Binder edits against a Hypocreales PPPDE domain-containing protein

The target is a PPPDE domain-containing protein from Hypocreales.

Target sequence: MPGETKYKIYVAVHKGDPVDFSKFRHTGLWCVPEDGSSHYYFHVKGLTGAFAFERRKNFDPTTSRTFAKKVRVGKTRHPLTSSELSRQMESVDVLNYDAEFNCQQWVDFALRTLYHAGYLTGEQYDTGLNGMIDATMEAEDEMLA

Starting minibinder: MRSREEAIEIIREFFKNNELTKEFLEKVKEKIKDMSQSRKERVLEFLIQLRQYPELVDTQLEIISERDPELLKDVAEIVKELQ

Co-folded model of the target and the binder:
Amino acid sequence: MPGETKYKIYVAVHKGDPVDFSKFRHTGLWCVPEDGSSHYYFHVKGLTGAFAFERRKNFDPTTSRTFAKKVRVGKTRHPLTSSELSRQMESVDVLNYDAEFNCQQWVDFALRTLYHAGYLTGEQYDTGLNGMIDATMEAEDEMLA
Amino acid sequence: MRSREEAIEIIREFFKNNELTKEFLEKVKEKIKDMSQSRKERVLEFLIQLRQYPELVDTQLEIISERDPELLKDVAEIVKELQ
């Protein structure tokens, strides 16, 4: 099927700098196509109340100075185009009116969106979410008491 | 006593001219110790995330000046006093 491929899905987790707090560890969704075509990094960036969605074509988050680890979610159940993948990610709400919303919750919603659309199983969603939580809890510094 | 525009400029100049170090953040923690837990977290988030996204500083400052002008004012006073 032209232009369609399965994607290996990872959650990329980044350390904080100059301090590394679990709540503020940055996360994004890294989608790597099996067919060797363009890969994509999806995330929201900014502050609480002012997050902005961004898609980065051919950005490898493992090259970031602050990269901590990648959490393997798994391979999409069905092939899809990069356009359909992007449409799915662009549909994920960016809840700037919610003081509890952050980049980690955006990734949870993005994984849930792919699960809901049939591209991930419930087990893959659980693995990705729990893996992200565990990876953020590896943060080296304690925030406030 | 600071206007919104003055606070924005103070913060912009801070990120332009200074490094946000772990030592500076320890001074911030001491200065904000009497704030509520949620307010402390907002101040720290503000500093850490603006450092992470320098290309967004102007946009973020504008949004926060409308949504939480007291946070903007608090952060401006903190960075002015401690740098």

All structures and effects here are computed rather than measured, each effect reflecting how a predicted interface scores.

The first mutant changes binder lysine 22 to glycine and arginine 51 to leucine, and is predicted to diminish binding. Lys22, in helix 2, lies against target Val19 and pairs with Asp141, while Arg51, in helix 3, pairs with target Asp17. Neither replacement keeps a steady contact, and binder Glu41 also loses its salt bridge to target Lys23. The lost charge pairs are a plausible cause. The starting design remains the running best.

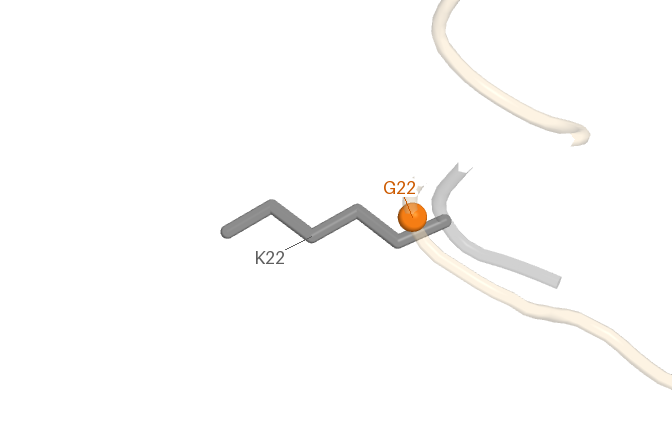
Lysine 22 to glycine, with the old binder laid onto the new pose, the old side chain gray, the new residue orange, and no target residue (blue in close-ups) near enough to draw. The close-ups each come from a single predicted structure, whose polar contacts are dashed; the discussion ignores those that don't recur across predictions.

Changing binder arginine 42 to glycine and tyrosine 53 to glutamate gives a mutant that is far inferior by the score. In the running best, Arg42 touches target Thr48, and Tyr53, on the loop after helix 3, hydrogen-bonds to target His26 and covers Lys45 and Gly46. The mutant cannot be placed reliably, so its contacts are unknown. Glycine may loosen the helix, and glutamate lacks the ring's flat surface.

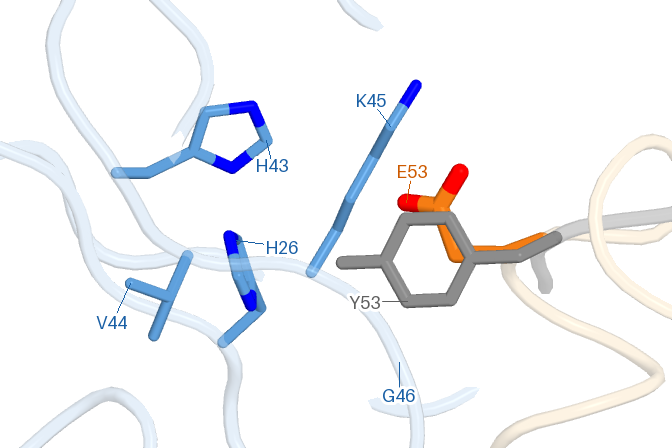
Tyrosine 53 to glutamate, laid onto the earlier pose, near target His26, Lys45 and Gly46.

With binder valine 28 to isoleucine and arginine 51 to glycine, the mutant is expected to be a much weaker binder. Again no dependable pose emerges. Val28 has no steady target contact to lose, so suspicion falls on removing the Arg51 salt bridge to target Asp17, although neither edit is tested alone.

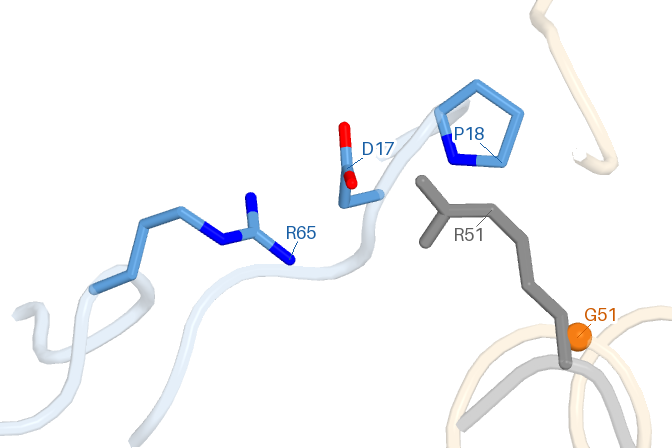
Arginine 51 to glycine, laid onto the earlier pose, near target Asp17, Pro18 and Arg65.

Binder arginine 67 to serine, on its own, is predicted to diminish binding. Arg67 reaches from helix 4 to hydrogen-bond with the backbone of target Gly49 and Asn96. Serine is probably too short to do this, though the mutant's pose is too uncertain to confirm it.

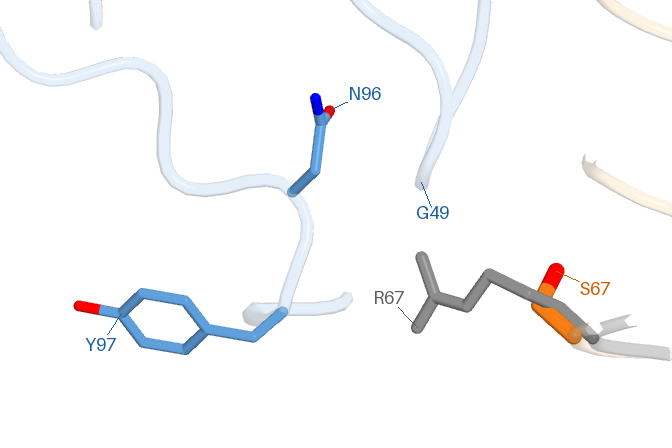
Arginine 67 to serine, with target Gly49, Asn96 and Tyr97.

Binder leucine 44 to methionine, together with glutamate 45 to serine, is inferior by the score. Met44 keeps the contact with target Leu144 and adds Phe21. Ser45 still touches target Phe24 but gives up the hydrogen bonds that Glu45 makes to the backbone and side chain of target Thr48. The pose shifts, and binder Lys22 parts from target Val19 and Asp141. The acid may help hold the binder in register.

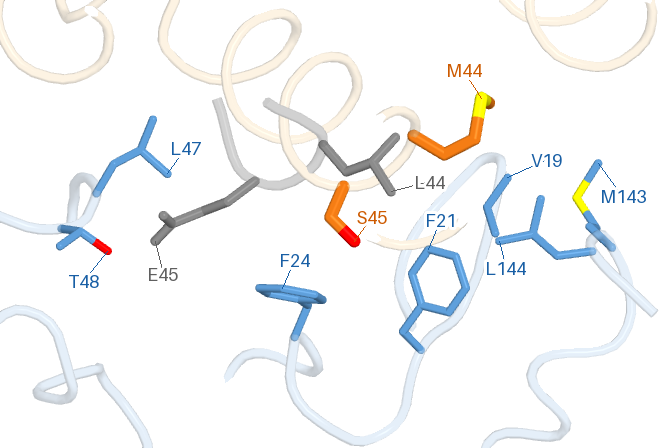
Glutamate 45 to serine and leucine 44 to methionine, with target Phe21, Phe24, Thr48 and Leu144.

The mutant combining binder glutamate 45 to aspartate and tyrosine 53 to glutamate is expected to be a weaker binder. Asp45 retains target Phe24 but misses Thr48 here. Glu53 touches only target Gly46, losing His26 and forming no salt bridge with Lys45. Binder Leu56 and Gln60 also lose contacts along this stretch, and the cost cannot be divided between the edits.

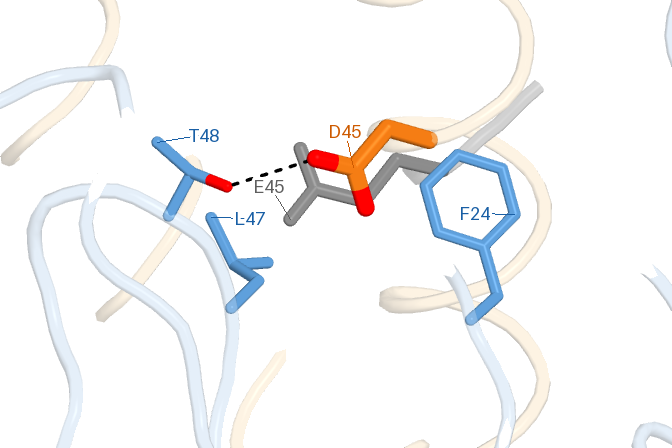
Glutamate 45 to aspartate, with target Phe24, Leu47 and Thr48.

Changing only binder arginine 42 to isoleucine is predicted to diminish binding. The shorter, branched side chain no longer meets target Thr48, and binder Glu45 loses its hydrogen bond to that residue's backbone. Arg42 may therefore help seat helix 3 against this loop.

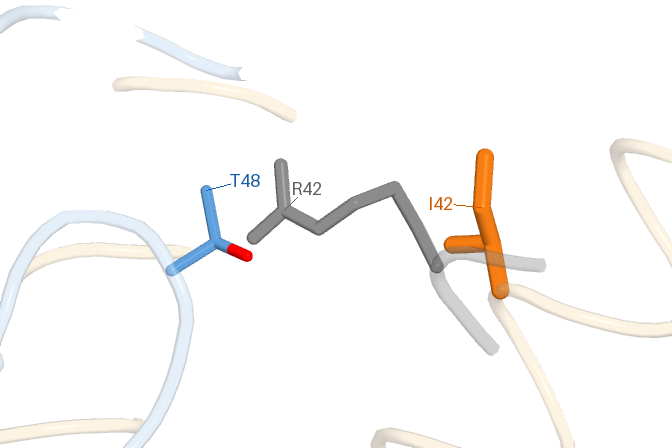
Arginine 42 to isoleucine, with target Thr48.

Binder lysine 22 to tyrosine and lysine 40 to tryptophan make a mutant that is inferior by the score. Tyr22 covers target Pro18 and Val19 but cannot form the salt bridge with Asp141, and Trp40 merely keeps the existing contact with target Leu144. Binder Glu45 again slips from the target Thr48 backbone. The added bulk apparently does not repay the lost polar contacts.

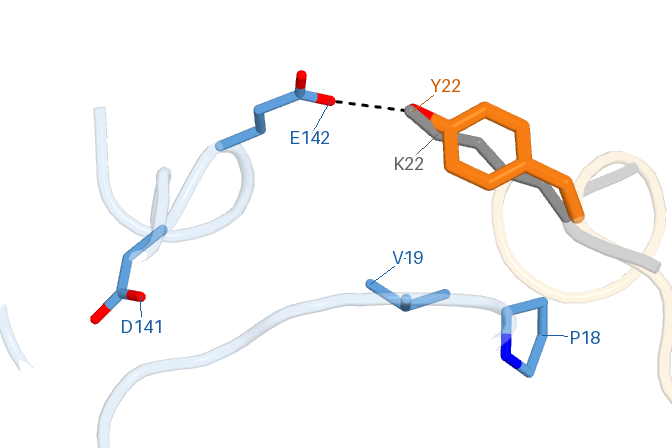
Lysine 22 to tyrosine, with target Pro18, Val19, Asp141 and Glu142.

With binder phenylalanine 24 to tyrosine, the design is expected to be a weaker binder. Neither ring steadily touches the target, so the contacts offer no explanation. None of the edits so far is carried forward.

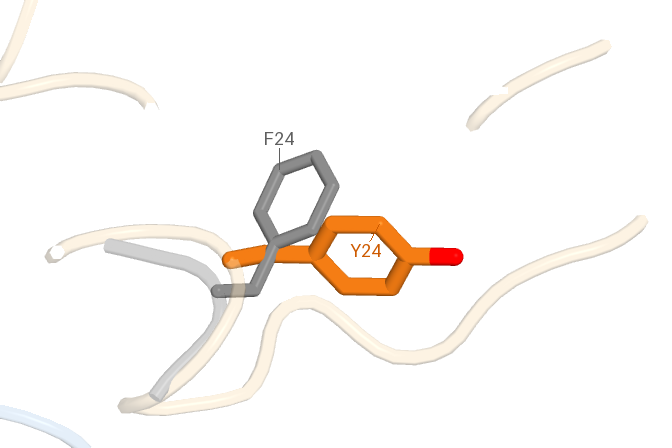
Binder phenylalanine 24 to tyrosine, with no target residue near enough to draw.

Binder leucine 25 to valine is predicted to boost binding greatly. Leu25, in helix 2, lies on target Pro18 and Val19, whereas Val25 touches only Val19. Around it, binder Lys22 takes over Pro18, and binder Lys29 and Gln52 gain hydrogen bonds to the backbone of target Glu142 and Lys15, respectively, while helix 4 gives up a little contact. The smaller hydrophobic side chain probably lets helix 2 settle more comfortably against the target. This mutant becomes the running best.

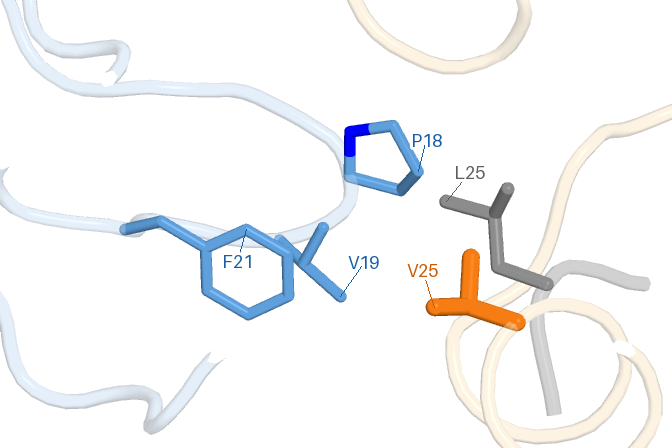
Leucine 25 to valine, with target Pro18, Val19 and Phe21.

Changing binder leucine 20 to alanine and glutamate 41 to alanine is far inferior by the score. Ala20 only grazes target Pro18, on which Leu20 rests. Ala41 touches target Lys23 and Phe24, but loses the salt bridge to Lys23 and the contacts with Met143 and Leu144. Binder Lys29 also releases the target backbone. Either truncation could be responsible, and both are dropped.

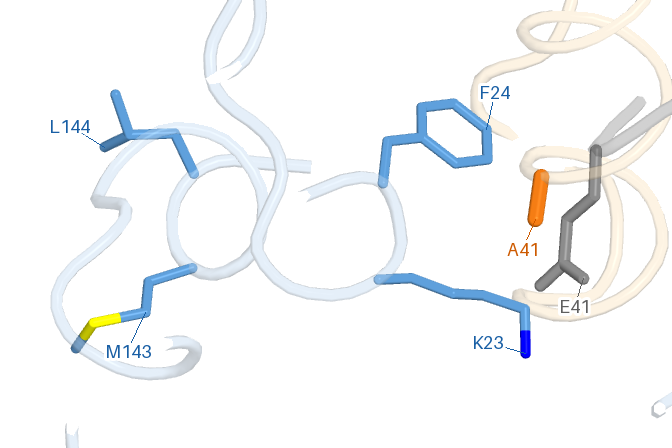
Glutamate 41 to alanine, with target Lys23, Phe24, Met143 and Leu144.

The mutant with binder valine 25 to leucine and lysine 29 to arginine is expected to be a much weaker binder. Leu25 regains target Pro18, while Arg29 lies against target Met143 without the lysine's hydrogen bonds to the backbone of Glu142 and Met143. Binder Gln37 and Lys40 leave target Leu144. The result fits a preference for valine at 25, though arginine may contribute.

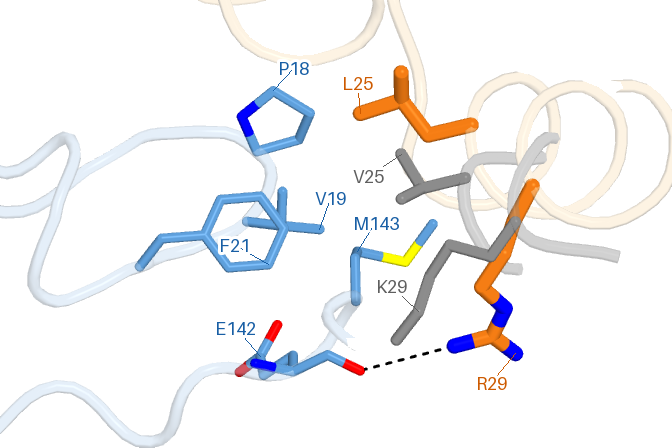
Lysine 29 to arginine and valine 25 to leucine, with target Pro18, Val19, Glu142 and Met143.

Binder glutamate 45 to aspartate, now paired with arginine 67 to lysine, is predicted to boost binding. This time Asp45 keeps both hydrogen bonds to target Thr48 and touches Phe24 and Leu47. Lys67 bonds to the backbone of target Gly49 and Asn96, where Arg67 in the running best reaches only Gly49. The shorter acid can evidently serve when its surroundings suit it, here including binder Val25 and Tyr53. Neither edit can claim the gain alone, and both enter the running best.

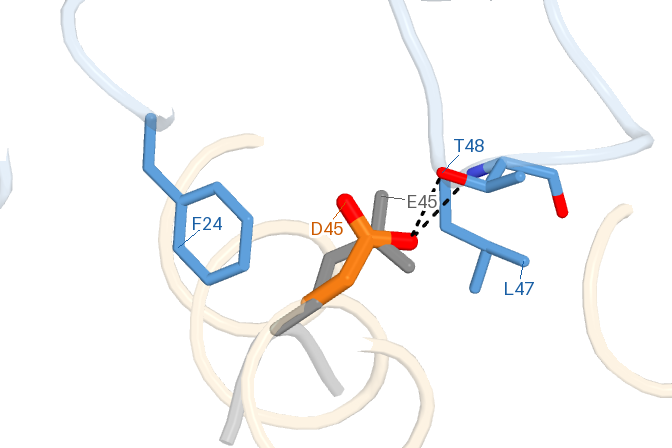
Glutamate 45 to aspartate, with target Phe24, Leu47 and Thr48.

Binder glutamine 37 to lysine with tyrosine 53 to phenylalanine leaves predicted binding about the same. Lys37 touches target Leu144 just as glutamine does. Phe53 stays on target Lys45 and trades Gly46 for His26 and His43. Tyr53 makes no hydrogen bond in this running best, which may be why its hydroxyl seems dispensable. The edits are not kept.

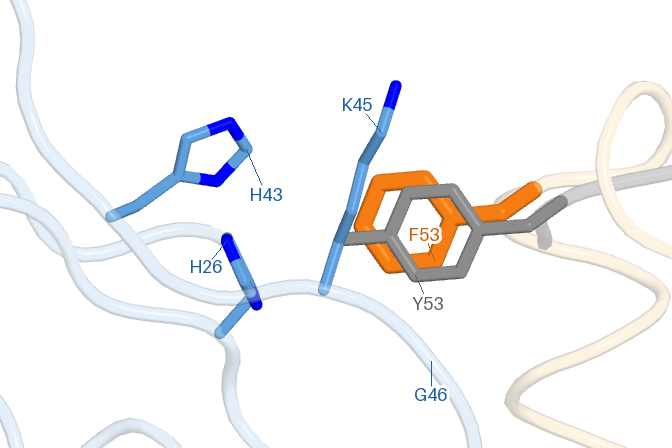
Tyrosine 53 to phenylalanine, with target His26, His43, Lys45 and Gly46.

Changing binder glutamate 41 to glutamine and aspartate 45 to valine is predicted to diminish binding sharply. Gln41 exchanges the target Lys23 salt bridge and Met143 contact for Phe21 and a hydrogen bond to Asp141. Val45 lies on target Phe21 and Phe24, but its side chain cannot hydrogen-bond to Thr48. The binder shifts, pulling its Lys22 and Val25 off target Val19. This suggests that the acids help position helix 3.

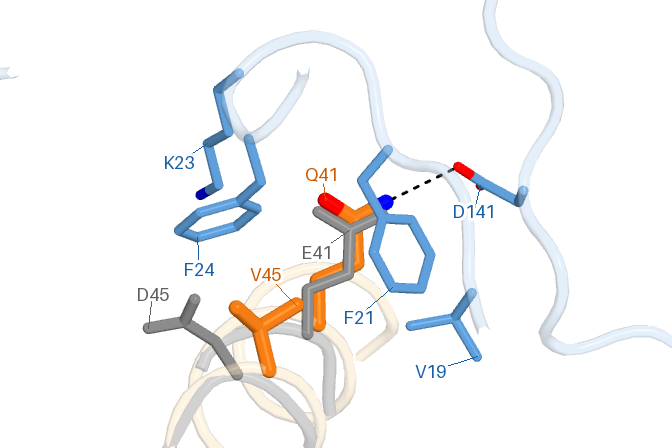
Glutamate 41 to glutamine and aspartate 45 to valine, with the old binder laid onto the new pose, near target Phe21, Lys23, Phe24 and Asp141.

The mutant with binder lysine 29 to methionine and glutamine 60 to glycine is superior by the score. Met29 abandons the backbone of target Glu142 and Met143 for the ring of Phe21, a good match for a flexible nonpolar side chain, and binder Val25 joins it there. Gly60, in helix 4, only brushes target Leu47, losing the glutamine's backbone bonds to Leu47 and Ala50, but binder Gln49 gains hydrogen bonds to target Thr48. Better cover of Phe21, extra room beside the loop, or both may account for the gain. The pair joins the running best.

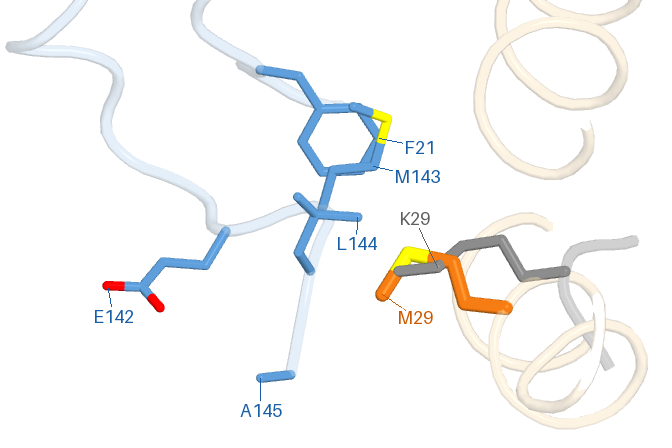
Lysine 29 to methionine, with target Phe21, Glu142 and Met143.

Binder tyrosine 53 to phenylalanine, now alone, is expected to give a weaker binder. The ring still covers target Lys45 and Gly46, but in this running best Tyr53 also hydrogen-bonds to the Gly46 backbone, and that bond disappears. Binder Leu56 loses target Leu47 too. The hydroxyl seems to matter when it has a partner, which would reconcile this with the earlier neutral result. Tyrosine stays.

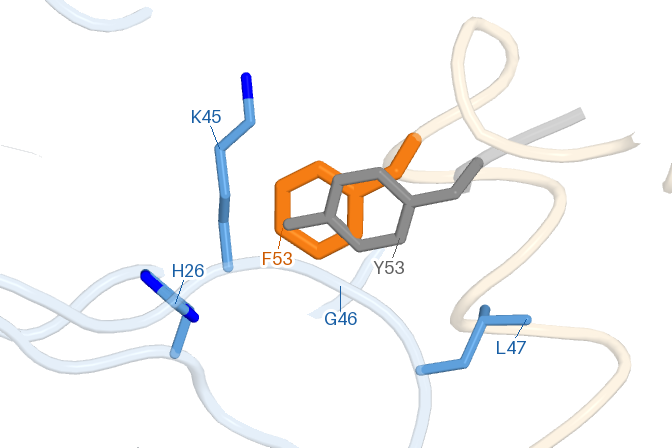
Tyrosine 53 to phenylalanine, with target His26, Lys45, Gly46 and Leu47.

The best design overall carries leucine 25 to valine, lysine 29 to methionine, glutamate 45 to aspartate, glutamine 60 to glycine and arginine 67 to lysine. Its interface is modelled with confidence, and it is far superior to the start by the score.

Final minibinder: MRSREEAIEIIREFFKNNELTKEFVEKVMEKIKDMSQSRKERVLDFLIQLRQYPELVDTGLEIISEKDPELLKDVAEIVKELQ

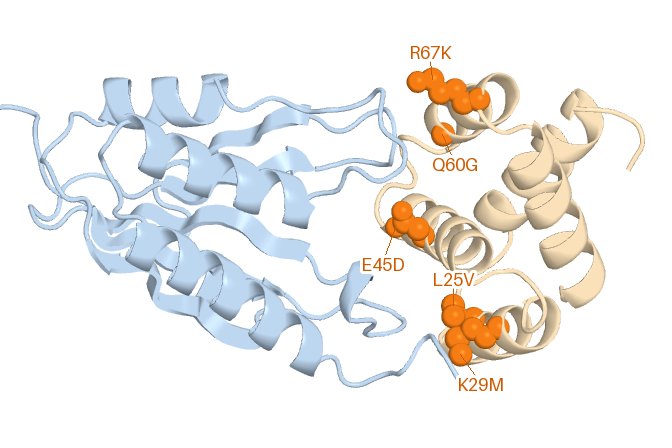
The final complex, with the target pale blue, the binder pale orange and the side chains that differ from the start as orange spheres.

The predictions favor a binder that covers target Val19, Phe21 and Phe24 with modestly sized nonpolar side chains: Val25, Met29, Leu44 and Ile48. Valine at 25 is the clearest single gain. Around that patch they favor complementary charges, with binder Lys22 facing target Asp141, binder Glu41 facing target Lys23, and binder Arg51 facing target Asp17, although the evidence for each comes from paired edits.

Along the target loop from Lys45 to Ala50, they favor an acid at binder position 45 and Gln49 to hydrogen-bond with target Thr48, tyrosine at binder position 53 over target Gly46, and nonpolar binder Leu56 and Ile63 alongside. Glycine is accepted at binder position 60. Long basic side chains at binder positions 42 and 67 fare better than the shorter replacements tried, though neither holds a steady contact in the final model. The predictions argue against neutralizing the charge pairs, returning to leucine at 25, putting serine or valine at 45, and replacing the tyrosine at 53, especially with an acid.